The target is dUTP diphosphatase from Eubacteriales.

Target sequence: MSESFLKFAKVRPSATIPTKEKFNAGFDIYADFEKDYMAIKPNETTLVPTGIASALSSDLYLQVHERGSTGSIGMKYSAGVIDSSYRGEIFIAITNCSDKDILISKLPEDETLTKYKVSMGYGKEMDEYIKVYPYTKGIAQLIIHRVHNEVPVEEVPYDELKTIPSDRGDGKLGSSGK

Starting binder sequence: MKVTVIFEQIPDDQGEDRGLRVTVEANGKRFRATAEARDKEQLREVIRLFKKLVRQELRKLGVPPDVEIEYVFRGLQ

A model of the two together, with the target as the first chain:
Amino acid sequence: MSESFLKFAKVRPSATIPTKEKFNAGFDIYADFEKDYMAIKPNETTLVPTGIASALSSDLYLQVHERGSTGSIGMKYSAGVIDSSYRGEIFIAITNCSDKDILISKLPEDETLTKYKVSMGYGKEMDEYIKVYPYTKGIAQLIIHRVHNEVPVEEVPYDELKTIPSDRGDGKLGSSGK
Amino acid sequence: MKVTVIFEQIPDDQGEDRGLRVTVEANGKRFRATAEARDKEQLREVIRLFKKLVRQELRKLGVPPDVEIEYVFRGLQ
């Protein structure tokens, strides 16, 4: 039986290899795009390129997870499972759940705001509806999880399921969940 | 029931036609996502990811996830 492994590769030279502190759960993963900034509009999803591909042993997968800095400004993540066999570029599907335009930017905040407002035809009143996020910060983290292929799965009728013993006891609604 | 999913070529933030947008609407709700693709290989991968993402989002539109989907491609070669 092979040892478990995780390997990262750059799809292109500009990409940043994900890293983590030894005892932290997640690897920071970074955007990789050529333009000065990428905008994610309120209530829209954007696939953000990372220039990173992965390979894992079949007993593992990667879970995309928010970072505190991204979650606090309303970045949410869709389709967060990266299977061990996937060899394509990892895209982070980010949904902007805030009421602000979120800009992942290579430029200082003031320069980003100026360029973006010009490009959109926005006035100064829009400053409070624009959030700039540094390109140099991770846009997500990747967490290693185990695939539990050894667990048999069966569909049963609900009446049968209810008879399976549990620590909650008799199955009454509102029972103490100890 | 059949749901239409539209893929469109769109200008990117710099006016070049490297942008891709997917849209699906049902029950008065809309899901929309964007990406950019720099070549045909990346375009195929982005389209594959969008199809997966749309299927996952169908429940939020009030549509059974096993619904028949018609894909419409506009401006893509």

All structures and binding changes here are computed rather than measured, and reflect how a predictive model judges each variant's interface.

## Round 1: R18F and F31Y

R18F replaces a binder loop arginine that forms a salt bridge with target Glu34, while F31Y alters a third-strand residue resting on target Thr45. Given these swaps, the variant is expected to roughly equal the starting design in binding.

Phe18 finds no lasting partner, and Tyr31 stays against Thr45. New links from binder Asp12 to target Lys35 and from binder Gln14 to the target's Tyr37 backbone may offset the lost bridge. Neither swap is kept.

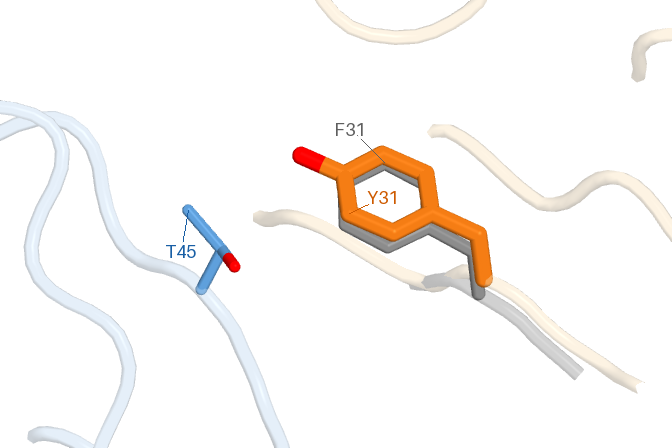
F31Y beside target Thr45, with the old side chain gray, the new one orange and target residues blue. In every panel, a dashed line is a polar contact in that particular model; the text counts only contacts that most of the models share.

## Round 2: D13T and E57A

D13T removes a binder loop charge paired with target Lys35, and E57A shortens a first-helix residue that grazes target Ser78. In this variant, the predicted bond with the target is about as strong as in the starting design.

Thr13 meets target Ala39, Ala57 has no stable contact, and binder Arg48 gains a hydrogen bond to target Tyr86. Gains and losses may cancel, and the starting design stays.

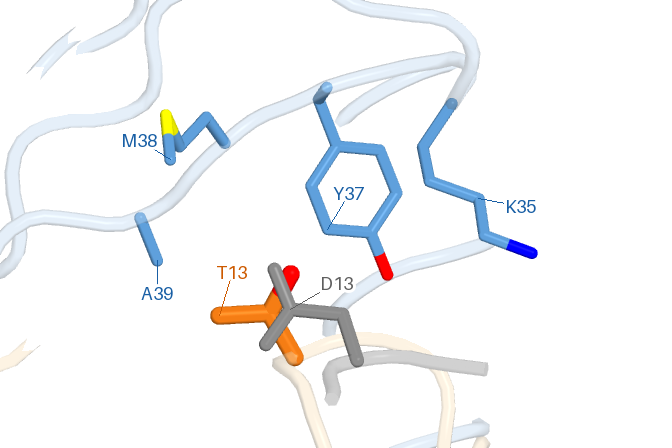
D13T with target Lys35, Tyr37, Met38 and Ala39.

## Round 3: E16D

The swap is E16D, at a binder loop position with no persistent target contact. Its predicted effect is a tighter hold on the target.

Asp16 also lacks a steady partner, but binder Asp12 now pairs with target Lys35, while binder Asp13 trades that lysine's salt bridge for packing and a hydrogen bond with target Tyr37. The shorter side chain probably acts indirectly, by letting the loop settle differently. E16D is carried forward.

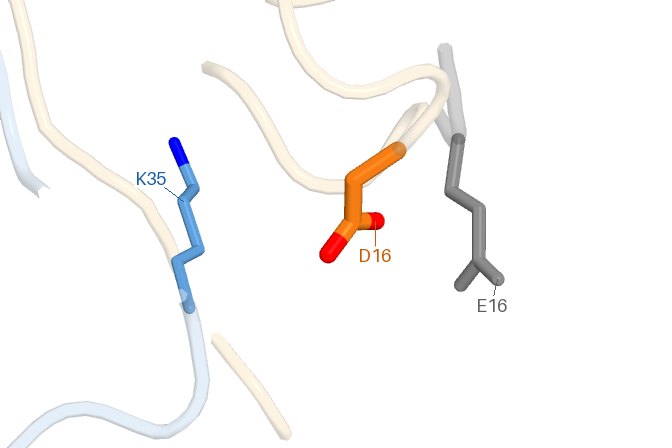
E16D with target Lys35.

## Round 4: D12P and Q56M

D12P replaces the binder loop aspartate paired with target Lys35, and Q56M changes a helix residue that brushes target Ala79. For binding, the pair is predicted to be detrimental relative to the best design so far.

Met56 settles against Ala79, but Pro12 has no lasting contact. Binder Asp13 returns to Lys35 and leaves target Tyr37 and Tyr116. Undoing the loop arrangement is a plausible cause, although neither swap is tested alone. Both are discarded.

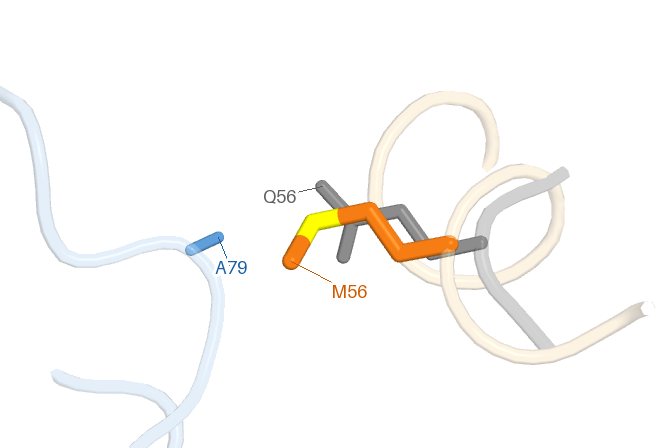
Q56M with target Ala79.

## Round 5: T34Q and Q42F

T34Q alters a binder strand residue that hydrogen-bonds to target Thr46 and pairs with the backbone of target Thr45 and Leu47. Q42F replaces a helix glutamine that hydrogen-bonds to target Glu89 and lies against target Phe91. If both go ahead, the best design so far is expected to remain much the better binder.

Gln34 preserves the backbone pairing but touches Thr46 without a hydrogen bond, and Phe42 disengages. Losing polar bonds at both sites may explain the drop.

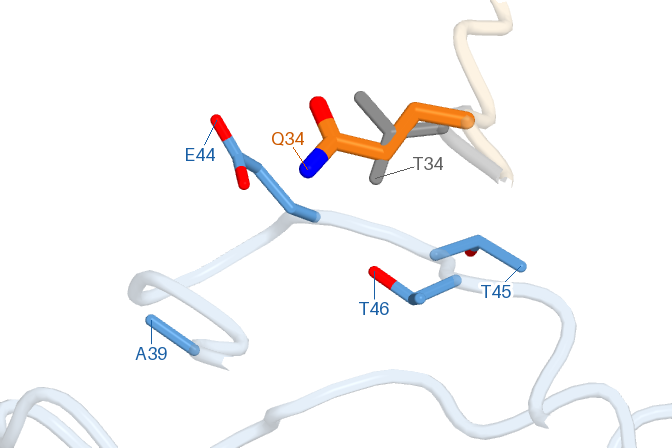
T34Q with target Ala39, Glu44, Thr45 and Thr46.

## Round 6: A35I and L53F

A35I enlarges a binder strand residue lying against target Leu47, and L53F enlarges a helix residue that skims target Thr45, Leu47 and Ser78. Given these swaps, the variant is expected to fall far short of the best design so far in binding.

The binder cannot be placed reliably, so its new contacts are unknown. Crowding near Leu47 is one possibility, and neither swap is retained.

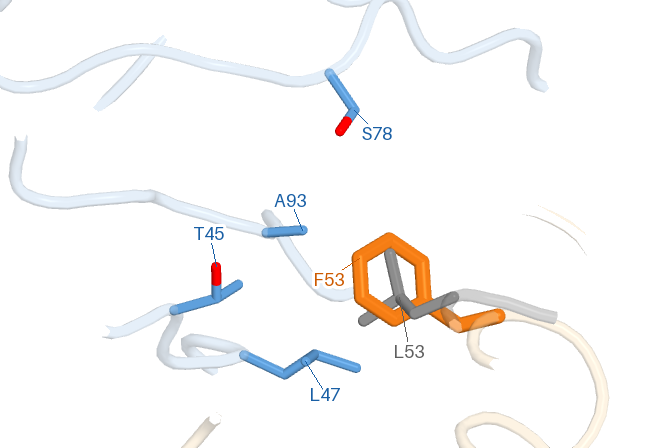
L53F with target Thr45, Leu47, Ser78 and Ala93.

## Round 7: P11E and V46L

P11E changes a binder loop residue with no regular target partner, and V46L lengthens a helix residue touching target Phe91. In this variant, the modelled bond with the target is stronger than in the best design so far.

Glu11 remains unengaged and Leu46 stays on Phe91. Binder Asp13 gains a hydrogen bond to target Ser119, and binder Arg30 a salt bridge to target Glu44, though some other contacts lapse. A fuller fit against the aromatic ring or an adjusted loop could be responsible. Both swaps are carried forward.

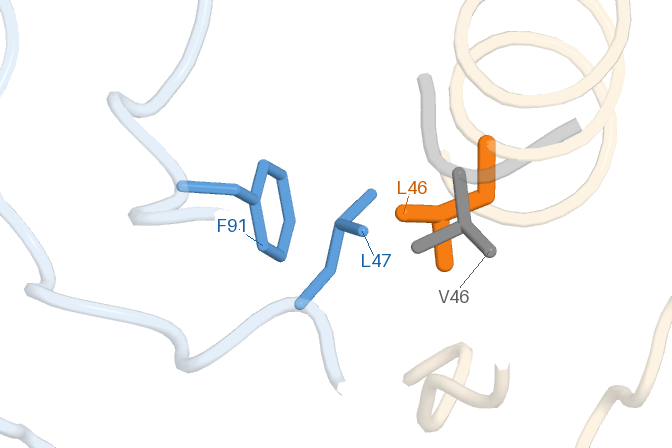
V46L with target Leu47 and Phe91.

## Round 8: R32E and Q42E

R32E reverses the charge of a binder strand residue that lies along target Glu44, forms a salt bridge with it and pairs with the target's Thr45 backbone. Q42E makes the helix partner of target Glu89 and Phe91 acidic. The computed effect is a far looser hold on the target.

Glu32 sits near Glu44 without the backbone bond, while Glu42 keeps Phe91 but lies near Glu89. Repulsion between like charges probably contributes, and both swaps are dropped.

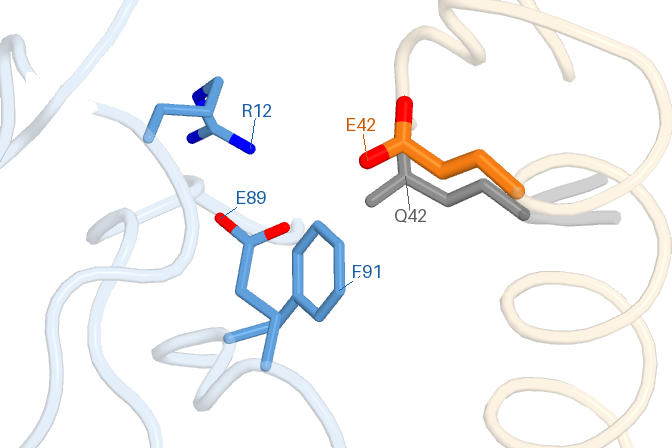
Q42E with target Arg12, Glu89 and Phe91.

## Round 9: D13E

D13E lengthens the binder loop aspartate, which now hydrogen-bonds to target Tyr37 and Ser119 and also nestles against target Tyr116 and Met120. For binding to the target, the swap is predicted to be detrimental.

Glu13 still touches Tyr37, Tyr116 and Met120 but makes neither hydrogen bond. Since the charge is unchanged, the extra methylene probably misplaces the carboxylate. Asp13 stays.

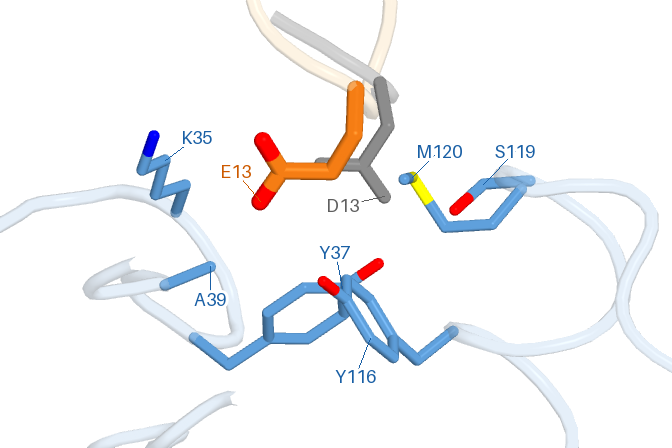
D13E with target Tyr37, Tyr116, Ser119 and Met120.

## Round 10: R32P

R32P puts proline in the binder strand, where arginine engages target Glu44 and the Thr45 backbone. If it goes ahead, the best design so far is predicted to remain by far the better binder.

No trustworthy bound arrangement emerges. Proline lacks an amide hydrogen and restricts the backbone, so it plausibly disrupts pairing between the binder and target strands.

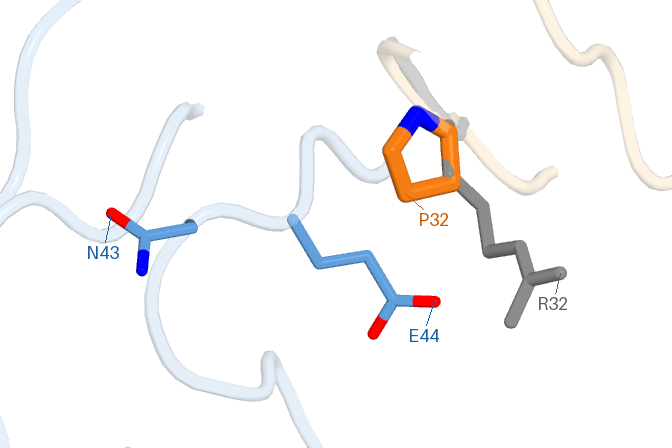
R32P with target Asn43 and Glu44.

## Round 11: L46E

L46E introduces a charge where the binder helix meets target Phe91. Given this swap, the variant is expected to fall short of the best design so far in binding.

Glu46 touches both Phe91 and target Leu47, so contact is preserved. The likely cost is drawing a carboxylate out of water onto a nonpolar surface. Leu46 stays.

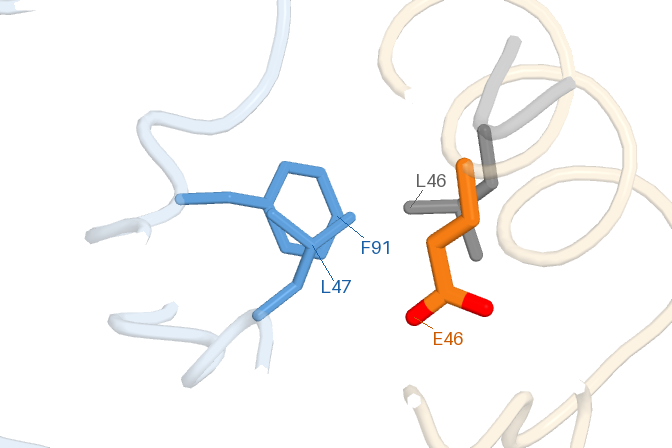
L46E with target Leu47 and Phe91.

## Round 12: R32H and L53A

R32H replaces the binder strand's partner for target Glu44 and Thr45, and L53A trims a helix residue in light contact with target Thr45, Leu47 and Ser78. In this variant, the predicted bond is much weaker than in the best design so far.

His32 only grazes target Asn43 and Thr45, Ala53 makes no sustained contact, and binder Phe31 leaves Thr45. This end of the strand pairing appears to loosen, though either swap could contribute. Neither is kept.

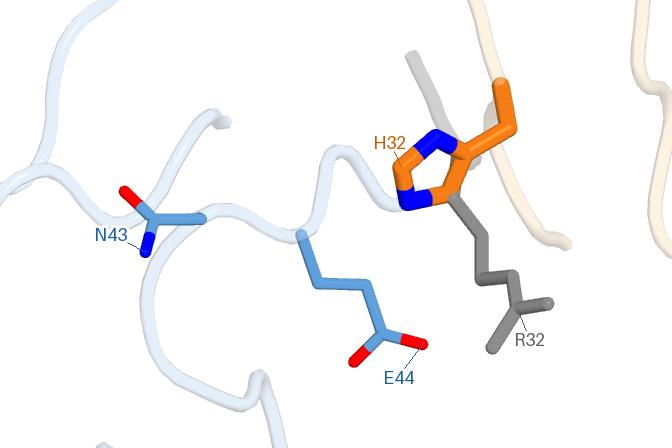
R32H with target Asn43 and Glu44.

## Round 13: D13S and E36K

D13S shrinks the binder loop residue held among target Tyr37, Tyr116, Ser119 and Met120, and E36K reverses a strand charge paired with target Lys35. The modelled effect is a much looser hold on the target.

Ser13 loses the hydrogen bonds and retains only faint contacts, while Lys36 merely brushes Lys35. Removing acids from these neighboring sites probably costs polar attraction, and the pair is rejected.

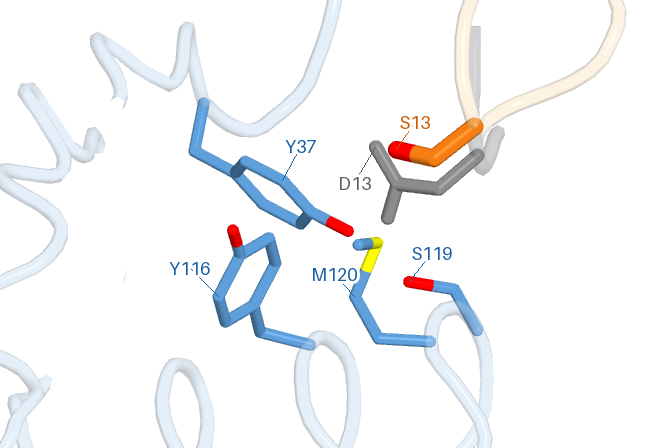
D13S with target Tyr37, Tyr116, Ser119 and Met120.

## Round 14: D13Y and R38K

D13Y replaces the binder's hydrogen-bonding partner for target Tyr37 and Ser119. R38K changes a loop arginine that lies against target Arg12, bonds to the target's Asp32 backbone and pairs with target Glu34. For binding, the combination is predicted to be detrimental.

Tyr13 moves to target Ala39, and Lys38 is left near the like-charged Arg12 without arginine's favorable bonds. Either loss could explain the result, and neither swap is adopted.

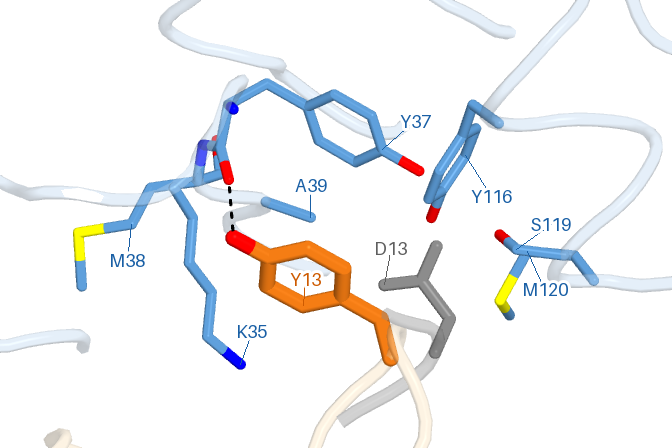
D13Y with target Tyr37, Ala39, Tyr116, Ser119 and Met120.

## Round 15: R32L

R32L removes the charge from the binder strand residue that engages target Glu44 and the Thr45 backbone. If it goes ahead, the best design so far is expected to be roughly matched as a binder.

Leu32 still lies against Glu44 and keeps the backbone bond, although the salt bridges from binder positions 30 and 32 disappear. Strand pairing and packing therefore seem to matter more here than positive charge. Arg32 is retained.

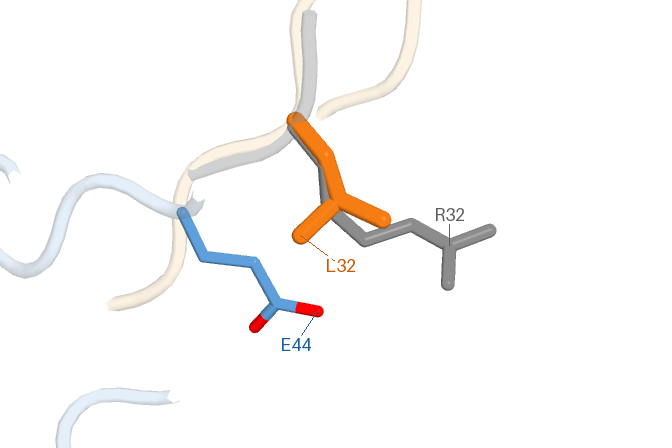
R32L with target Glu44.

## Round 16: E36D and F50M

E36D shortens the binder strand acid that touches and pairs with target Lys35, and F50M replaces a helix aromatic resting on target Leu47. Given these swaps, the variant is expected to surpass the best design so far in binding.

Asp36 keeps the salt bridge, Met50 stays on Leu47, and binder Asp16 now reaches Lys35. The shorter acid may make room for the loop, or flexible methionine may fit better. Both swaps are carried forward.

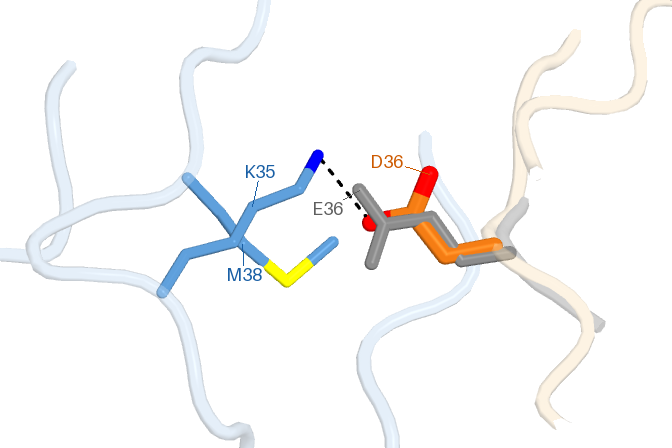
E36D with target Lys35 and Met38.

## Round 17: D13Q

D13Q substitutes a longer, neutral amide for the binder aspartate hydrogen-bonded to target Tyr37 and Ser119. In this variant, the computed bond with the target is far weaker than in the best design so far.

Gln13 only skims those residues and target Tyr116 and Met120, and binder Gln14 and Asp16 also lose packing contacts. Alongside the milder loss with glutamate, this suggests that both length and charge matter. Asp13 stays.

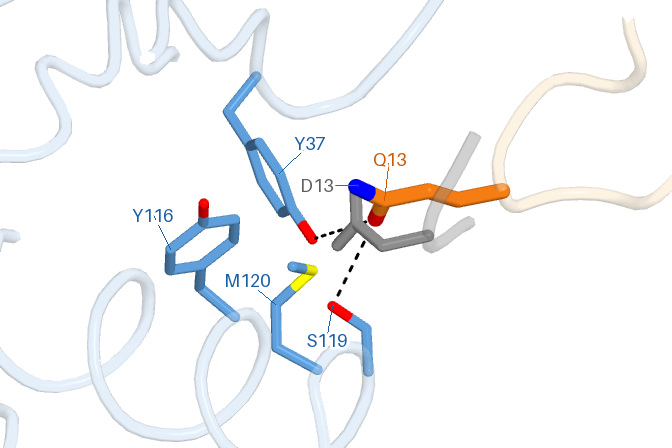
D13Q with target Tyr37, Tyr116, Ser119 and Met120.

## The resulting design

The best design overall comes from round 16. It carries P11E, E16D, E36D, V46L and F50M, and is predicted to bind far better than the starting design, through a confidently modelled interface.

Final binder sequence: MKVTVIFEQIEDDQGDDRGLRVTVEANGKRFRATADARDKEQLRELIRLMKKLVRQELRKLGVPPDVEIEYVFRGLQ

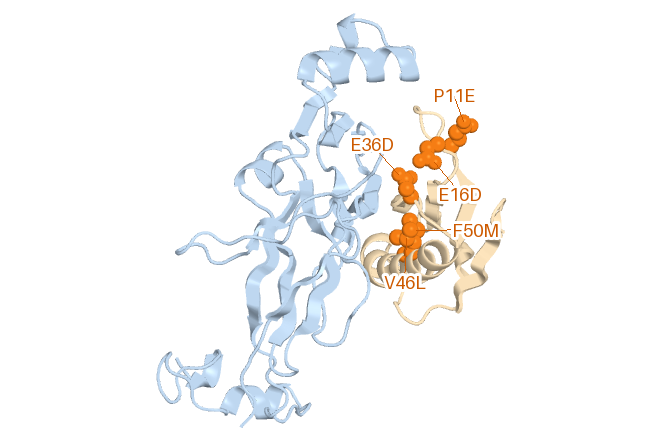
The final complex, with the target pale blue, the binder pale orange and side chains that differ from the start as orange spheres.

The predictions favor a binder whose third strand pairs with the backbone of target Thr45 and Leu47 through positions 32 and 34. Position 32 accepts arginine or leucine, while Thr34 adds a hydrogen bond to target Thr46. On the binder helix, nonpolar Leu46, Leu49 and Met50 cover target Phe91 and Leu47, and neutral, polar Gln42 bonds to target Glu89.

In the binder loop, the predictions favor aspartate at position 13 once it sits among target Tyr37, Tyr116, Ser119 and Met120. Complementary charges complete the modelled interface, with binder Asp12 and Asp36 meeting target Lys35, and binder Arg18 and Arg38 meeting target Glu34.

Single swaps argue against proline at binder position 32, glutamate at 46, and glutamate or glutamine at 13. Paired swaps argue, less conclusively, against acids facing target Glu44 and Glu89, lysine facing target Lys35, and added bulk at binder positions 35 and 53.